# Shaping a minibinder against a flagellar basal body protein

The starting design is a 67-residue minibinder that lays two helices against a helical surface of its target, a flagellar basal body protein from Hahella.

Target sequence: MDLLTSVTSTLLNKSLDAAQLQQRLIAQNVANASTEGYRAMSLNFKAALQHIDSVANSSLNDADKVDRINNVNLDQFISLEEAAVKIELDEQILALNKNVINYQALLTAKSKLGGIMKSAINGGR

Starting design: DEEEEKEIKEDFKAALTLVRFMKSRGYSDEDKRGIVNFNIVVLRDNFPKYSDEVDSVEKELLSIVNQ

A model of the two together, with the target as the first chain:
């Protein structure tokens, strides 16, 4: 596997980790919607992906890109709501639907990369 | 592992809560099935060792959708 394919694969895997984190935050918000004083959490998915993408497109060599992306702490992109803000399940469903779209797009991109690699390994298309 | 088992149980609870809420609010069957299918895809991906448990919760979720 060449180093460019490794950076792209690492970027996609880390982006999938971000979507999975958002799913877990939504699950926690839903589980705690009636909990007094609970502060809803959300991942700024756009900011997380922009950060990961900026590393992938930087002037670093590919090995350093892979290391940097793998070491991104996604928790830095989590926002806490104020305790007085009610958790509305309709809003959590909307956030989930957005996360579904993001996750599916990332899985499609990952599947496409896998097909390219299979073609290269088999010596043809 | 004990932490992974706790995580999947929390995710099961969230999926059940959402689908029950959607049913109570009159969401379409298509919307409810969409939420079920996505949660199951993510659960299978995150918890491959728990396939039987995920299959069981999928049946429960679809039962709620179908009444």
């Amino acid at each position: 596997m060449d180093l460019l394919t490794s950076v792209t694969s690492t970027l996609l895997n880390k982006s999938l980790d971000a979507a999975q984190l958002q799913q877990r935050l939504i699950a926690q918000n839903v589980a705690n919607a009636s909990t007094e004083g609970y502060r809803a959490m959300s991942l700024n998915f756009k900011a997380a992906l922009q950060h990961i993408d900026s590393v992938a497109n930087s002037s670093l060599n590919d090995a350093d890109k892979v290391d940097r992306i793998n070491n991104v702490n996604l928790d830095q992109f989590i926002s806490l709501e104020e305790a007085a803000v009610k958790i509305e399940l309709d809003e959590q469903i909307l956030a989930l639907n957005k996360n579904v779209i993001n996750y599916q797009a990332l899985l499609t991109a990952k599947s496409k990369l896998g097909g390219i690699m299979k073609s290269a390994i088999n010596g043809g298309r | 592992d004990e932490e992974e088992e706790k995580e999947i149980k929390e995710d099961f609870k969230a999926a059940l809560t959402l689908v029950r809420f959607m049913k109570s609010r009159g969401y379409s069957d298509e919307d409810k099935r969409g939420i079920v299918n996505f949660n199951i895809v993510v659960l299978r991906d995150n918890f491959p060792k728990y396939s039987d448990e995920v299959d069981s919760v999928e049946k429960e979720l679809l039962s709620i959708v179908n009444q």

On the binder's first helix, Glu10 and Asp11 form salt bridges with target Arg24, while Ala14, Thr17, Leu18, Phe21 and Met22 cover a largely nonpolar patch around target Val30 and Ile93. The second helix sets Ile35 and Phe38 against target Leu96, and Asp45 hydrogen-bonds to target Gln20 and Tyr103.

All structures and outcomes here come from a prediction model, with no binding measured. Each round alters the working design, the best so far, and is compared with it. Residues belong to the binder unless assigned to the target.

## Round 1: position 45

Threonine goes in place of Asp45, which hydrogen-bonds to target Gln20 and Tyr103. The ranking is essentially unchanged, so the starting design stays. Threonine keeps only the bond to target Tyr103, and Glu7 gains a salt bridge with target Arg24. A negative charge at position 45 appears dispensable.

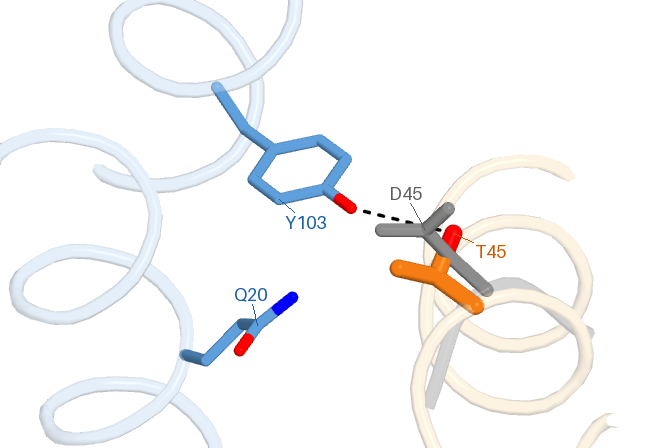
Threonine in place of Asp45 near target Gln20 and Tyr103, with the old side chain gray, the new one orange and target residues blue. Dashes in these pictures mark polar contacts in a single prediction; the description keeps to bonds found in a majority of the models.

## Round 2: position 13

Glutamate in place of Lys13 reverses the charge of a residue that only grazes target Ala31. The two designs rank about level, and lysine stays. Glutamate makes no lasting contact, but there was probably little to lose.

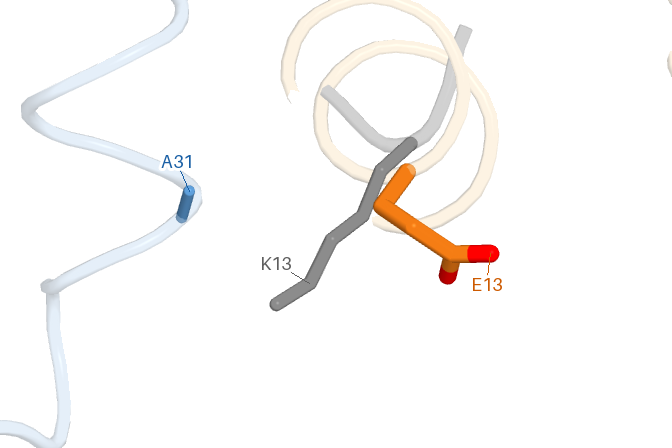
Glutamate in place of Lys13, beside target Ala31.

## Round 3: position 18

Leu18 rests on target Val30 and Ile93, and phenylalanine takes its place. The variant ranks lower and is set aside. The model cannot place it reliably on the target. Both side chains are hydrophobic, so the ring's size or shape is the likely problem.

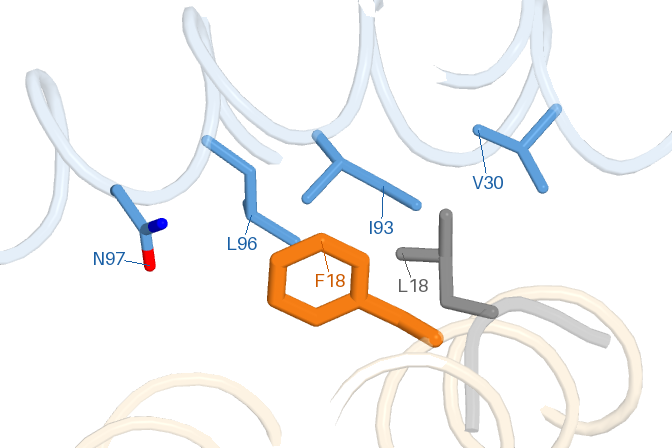
Phenylalanine in place of Leu18, with target Val30, Ile93, Leu96 and Asn97.

## Round 4: position 11

Phenylalanine in place of Asp11 removes a salt bridge to target Arg24. The result is a large predicted gain, and this becomes the working design. The ring lies against target Arg24 and Ala27, while Glu7 now forms a salt bridge to that arginine and Asn46 hydrogen-bonds to it. Arginine offers a hydrocarbon stem as well as a charged tip, and this arrangement seems to satisfy both.

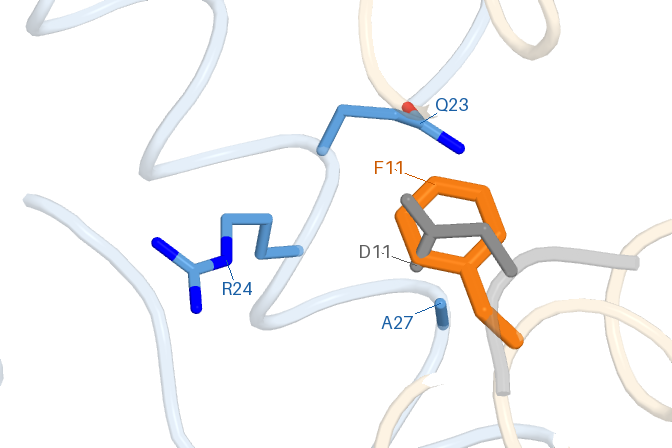
Phenylalanine in place of Asp11, with target Gln23, Arg24 and Ala27.

## Round 5: positions 10 and 47

Histidine goes in place of Glu10, now resting on target Ala31, and leucine in place of Phe47, which brushes target Arg24. The pair ranks much lower and is dropped. Neither new residue holds a contact. Despite some gains elsewhere, a salt bridge from Arg25 to target Asp90 disappears, as does Tyr27's packing on target Ile93, suggesting that the binder shifts.

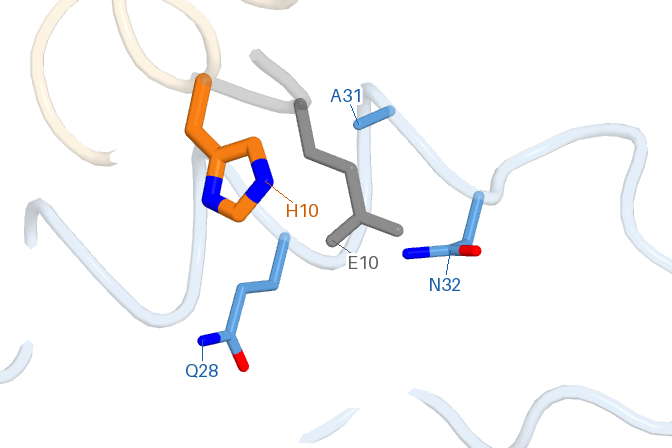
Histidine in place of Glu10, near target Gln28, Ala31 and Asn32.

## Round 6: positions 17 and 46

Isoleucine goes in place of Thr17, which touches target Val30 and Leu89, and methionine in place of Asn46, which hydrogen-bonds to target Gln20 and Arg24. The variant is superior by the score and is carried forward. Ile17 meets target Val30, and Met46 lies along target Gln20 and Arg24. Nonpolar packing may outweigh the lost hydrogen bonds, though neither substitution can be credited alone.

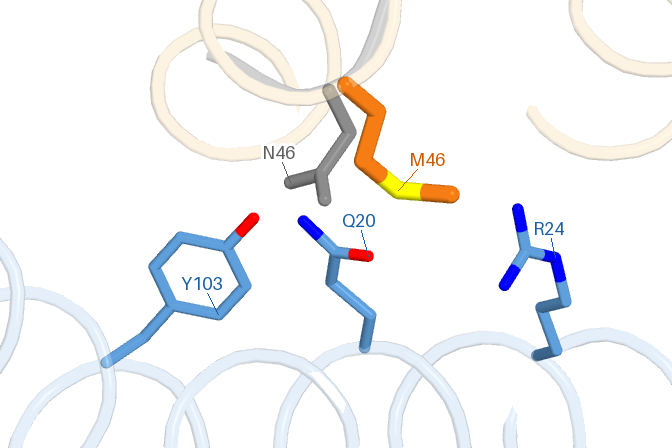
Methionine in place of Asn46 near target Gln20, Arg24 and Tyr103, with the old binder laid onto the new pose.

## Round 7: position 45

Tyrosine is tried in place of Asp45, which hydrogen-bonds to target Gln20 and Tyr103 and sits against target Leu107. It is predicted to weaken binding sharply, so aspartate stays. Tyrosine reaches target Leu16 and Lys110 but gives up both original hydrogen bonds. Since threonine kept one and was tolerated, a small polar group bonding to target Tyr103 probably matters more than reach.

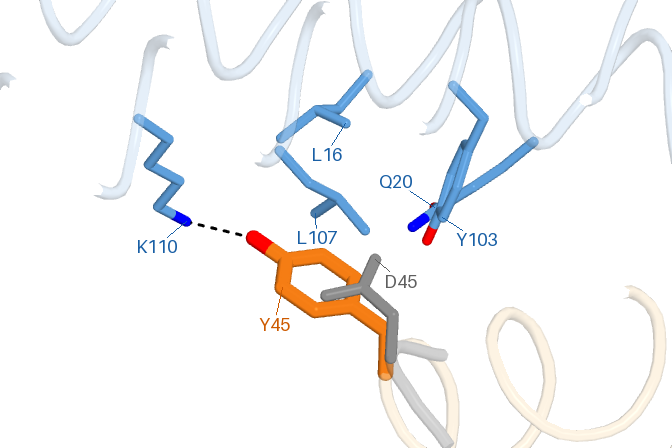
Tyrosine in place of Asp45, among target Leu16, Gln20, Tyr103, Leu107 and Lys110.

## Round 8: positions 35 and 41

Serine goes in place of Ile35, which covers target Leu96, and asparagine in place of Val41, at the fringe of target Gln104 and Leu107. By the model, this variant is far less likely to bind, and it is discarded. Neither polar residue engages the target, and Met22 leaves target Ile93. Lost hydrophobic cover is a plausible cause.

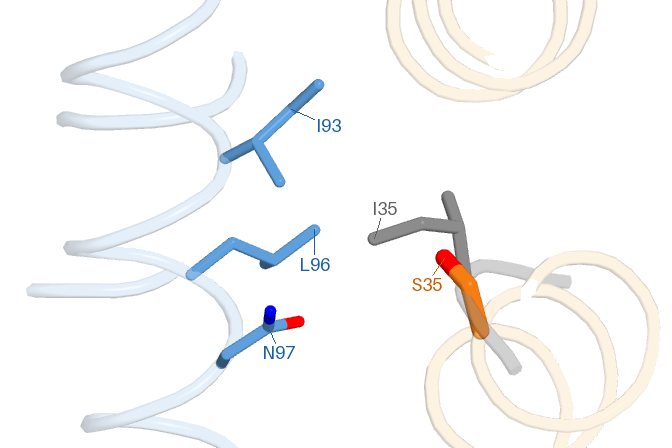
Serine in place of Ile35, with target Ile93, Leu96 and Asn97.

## Round 9: positions 18, 38 and 42

This round puts proline in place of Leu18, arginine in place of Phe38 and leucine in place of Val42. The originals touch, respectively, target Val30, Leu89 and Ile93; Asn97 and Val100; and Gln23 and Tyr103. A large predicted loss leaves the working design unchanged. No dependable pose emerges. Proline may disrupt the first helix, and arginine brings charge to a partly nonpolar site.

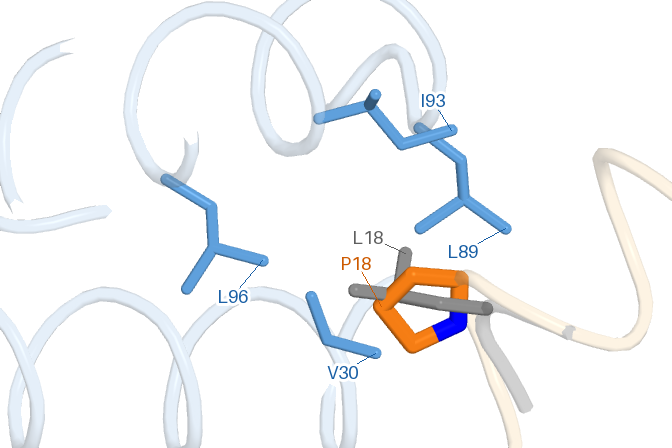
Proline in place of Leu18 near target Val30, Leu89, Ile93 and Leu96, with the variant laid onto the earlier pose.

## Round 10: positions 41, 45 and 46

Asparagine goes in place of the peripheral Val41, tryptophan in place of Asp45 and histidine in place of Met46. Asp45 bonds to target Gln20 and Tyr103, and Met46 lies on target Gln20 and Arg24. The variant is markedly inferior by the score and is not kept. Asn41 makes no stable contact, and both rings merely skim the target, so the loss probably reflects a loosened second helix.

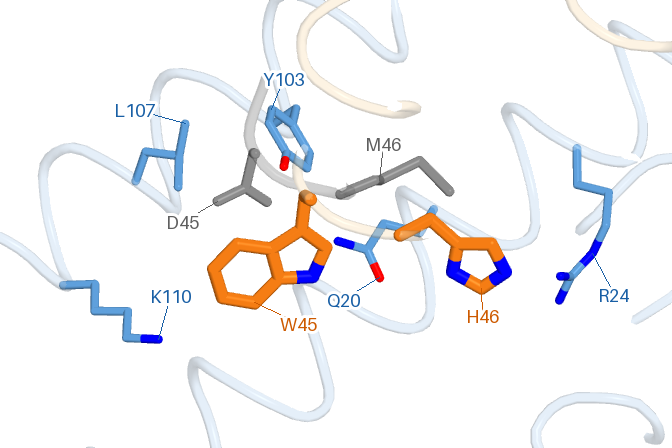
Tryptophan in place of Asp45 and histidine in place of Met46, near target Gln20, Arg24, Tyr103 and Lys110.

## Round 11: position 39

Valine goes in place of Asn39, which lightly touches target Gln23 and Leu96. The design ranks far lower, and asparagine stays. Valine finds no lasting partner, but so small a change in contacts does not explain the drop.

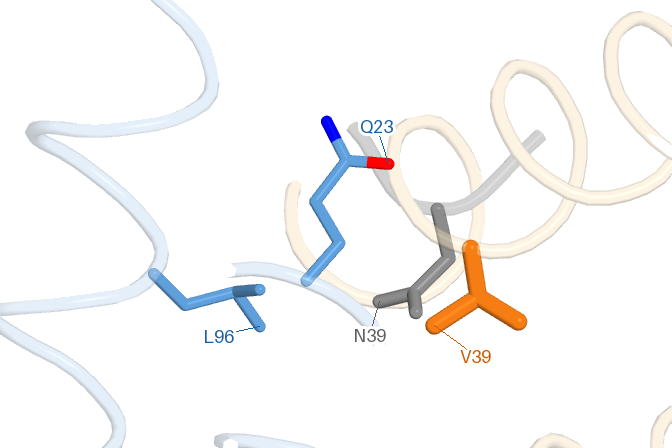
Valine in place of Asn39, beside target Gln23 and Leu96.

## Round 12: positions 17 and 42

Serine goes in place of Ile17, which meets target Val30, and threonine in place of Val42, which meets target Gln23 and Tyr103. The pair is predicted to weaken binding greatly and is dropped. Ser17 hardly reaches its partner, and Thr42 loses the tyrosine. Hydroxyl groups seem poor replacements for hydrocarbon at one or both sites.

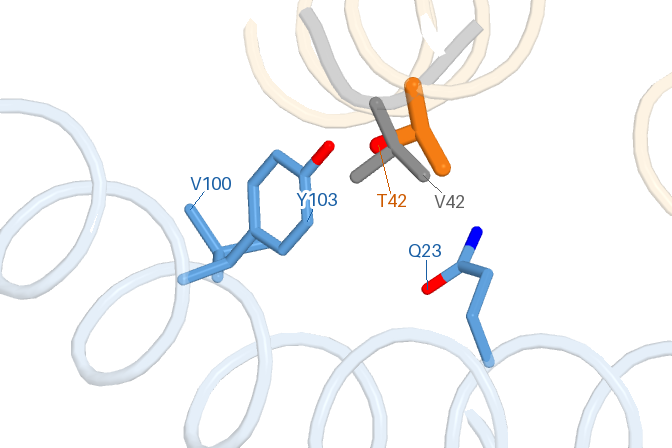
Threonine in place of Val42, with target Gln23, Val100 and Tyr103.

## Round 13: positions 7 and 38

Lysine goes in place of Glu7, the salt-bridge partner of target Arg24, and asparagine in place of Phe38, which lies on target Asn97 and Val100. The predicted loss is large, and neither is adopted. The model settles on no clear binding mode. Charge repulsion and the missing ring could each contribute.

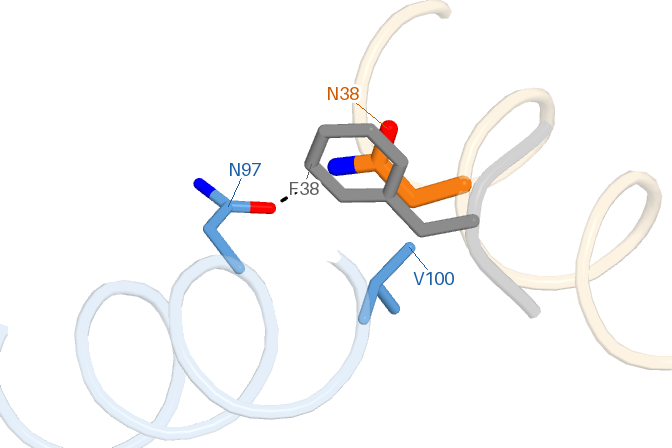
Asparagine in place of Phe38, near target Asn97 and Val100.

## Round 14: positions 14, 18 and 27

Glutamate goes in place of Ala14, histidine in place of Leu18 and isoleucine in place of Tyr27. The first two adjoin target Val30, while the loop tyrosine grazes target Asp90 and Ile93. The variant ranks much lower and is set aside. Its placement is uncertain, perhaps because larger, polar groups crowd a nonpolar patch.

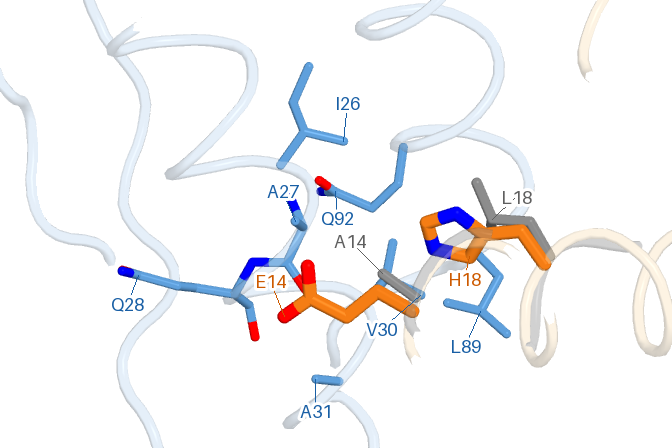
Histidine in place of Leu18 and glutamate in place of Ala14 near target Ala27, Val30 and Leu89, with the variant laid onto the earlier pose.

## Round 15: positions 18, 38 and 39

Here isoleucine stands in place of Leu18, tyrosine in place of Phe38 and arginine in place of Asn39. Leu18 touches target Val30, Leu89 and Ile93, Phe38 touches target Asn97 and Val100, and Asn39 skirts target Gln23 and Leu96. By the model, the variant is less likely to bind, so the working design stands. Tyr38 and Arg39 both hydrogen-bond to target Gln23, but Ile18 misses target Leu89 and Met22 leaves target Ile93. The new bonds may not repay the altered packing.

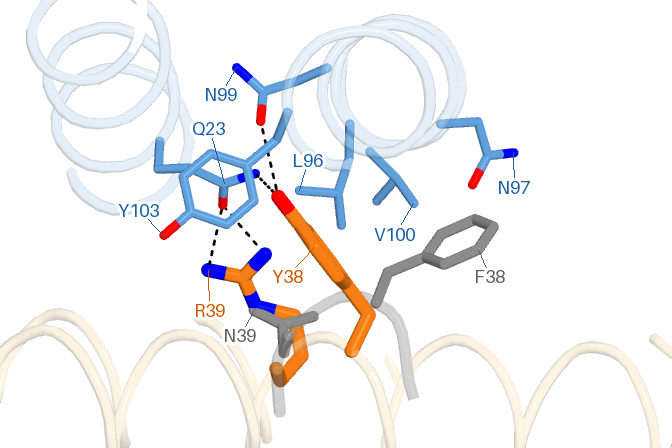
Tyrosine in place of Phe38 and arginine in place of Asn39, with target Gln23, Leu96, Asn99, Val100 and Tyr103.

## Round 16: positions 14, 21 and 46

Serine goes in place of Ala14, leucine in place of Phe21 and proline in place of Met46. The originals contact, respectively, target Ala27 and Val30; Leu89, Asp90 and Ile93; and Gln20 and Arg24. The variant is far inferior by the score and is discarded. No reliable complex is predicted. Leucine may underfill the ring's site, or proline may distort the helix end.

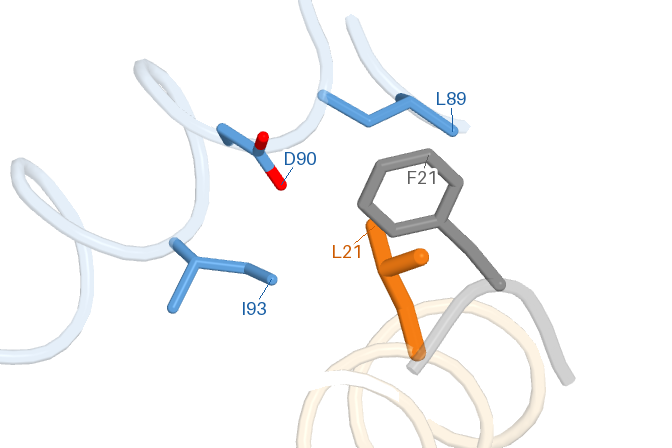
Leucine in place of Phe21, with target Leu89, Asp90 and Ile93.

## Round 17: positions 18, 45 and 46

Isoleucine goes in place of both Leu18 and Asp45, and leucine in place of Met46. These sites face the target's Val30 patch, Tyr103 and Arg24, respectively. A large predicted loss follows, and all three originals stay. The pose is unresolved. Isoleucine cannot make aspartate's side-chain hydrogen bonds, and branched chains may fit the other sites poorly.

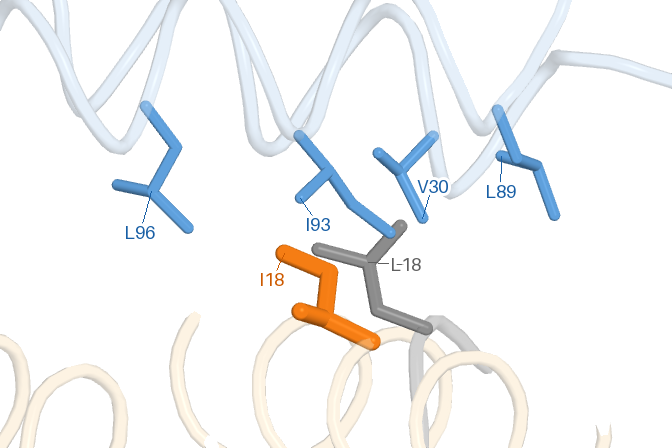
Isoleucine in place of Leu18, among target Val30, Leu89, Ile93 and Leu96.

## Round 18: positions 10, 41 and 42

Threonine goes in place of Glu10, now without a stable partner, methionine in place of the peripheral Val41, and phenylalanine in place of Val42, which touches target Gln23 and Tyr103. The variant ranks higher and becomes the working design. Thr10 meets target Ala27 and Gln28, Met41 reaches target Tyr103, and Phe42 spans target Gln20, Gln23 and Tyr103. Lys13 also bonds to the backbone of target Ala31. Fuller packing probably explains the shared gain.

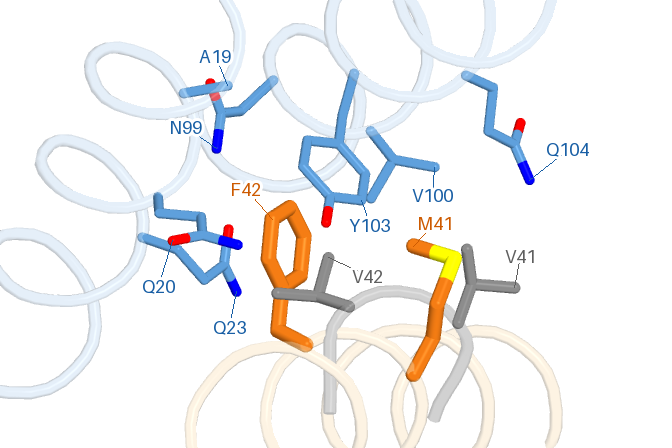
Phenylalanine in place of Val42 and methionine in place of Val41, with target Gln20, Gln23, Val100 and Tyr103.

## Round 19: positions 7, 11 and 13

Lysine goes in place of Glu7, leucine in place of Phe11 and glutamate in place of Lys13. The first two engage target Arg24, and Lys13 bonds to target Ala31. The combination is predicted to weaken binding and is not kept. Lys7 and Glu13 hold no contacts, and Leu11 retains only target Ala27. Losing both the salt bridge and the ring at the arginine is a likely cause.

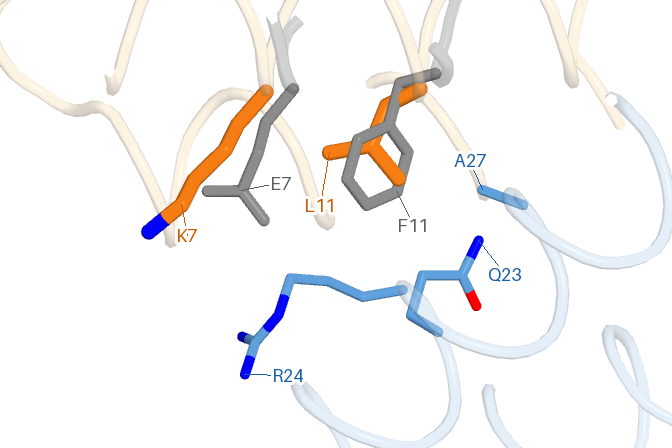
Leucine in place of Phe11 and lysine in place of Glu7, with target Gln23, Arg24 and Ala27.

## The final design

The best design is that of round 18, which ranks far above the start and has a confidently predicted interface. It carries the substitutions Thr10, Phe11, Ile17, Met41, Phe42 and Met46.

Final design: DEEEEKEIKTFFKAALILVRFMKSRGYSDEDKRGIVNFNIMFLRDMFPKYSDEVDSVEKELLSIVNQ

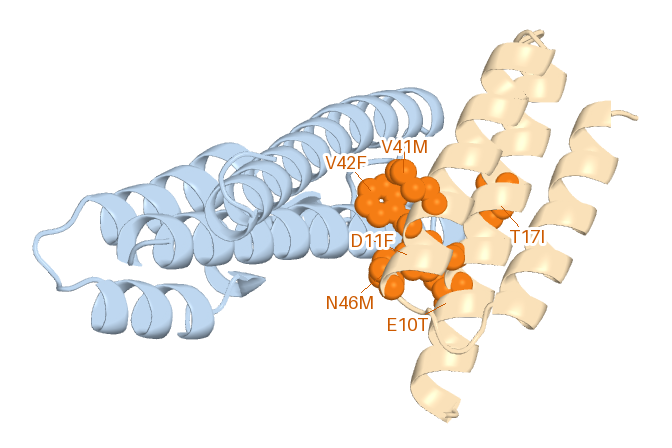
The final complex, with the target pale blue, the binder pale orange and side chains that differ from the start as orange spheres.

## What this target wants from a binder

The predictions favor nonpolar packing even against the target's polar side chains. The clearest case is an aromatic ring at position 11 against target Arg24, with Glu7 supplying the countercharge and Met46 alongside.

The target's patch of Val30, Leu89 and Ile93 appears to suit a small Ala14 and hydrophobic Ile17, Leu18, Phe21 and Met22, while Ile35 and Phe38 cover target Leu96 and Val100. Around target Tyr103, the model favors Met41 and Phe42 with a small hydrogen-bonding residue at position 45. Thr10 and Lys13 line the edge near target Gln28 and Ala31. Many of these preferences rest on grouped substitutions and are less certain individually.

The predictions argue against phenylalanine at 18, valine at 39 and large rings at 45. More tentatively, they disfavor prolines in the helices, lysine at 7, and polar replacements for the hydrophobic residues that carry the interface.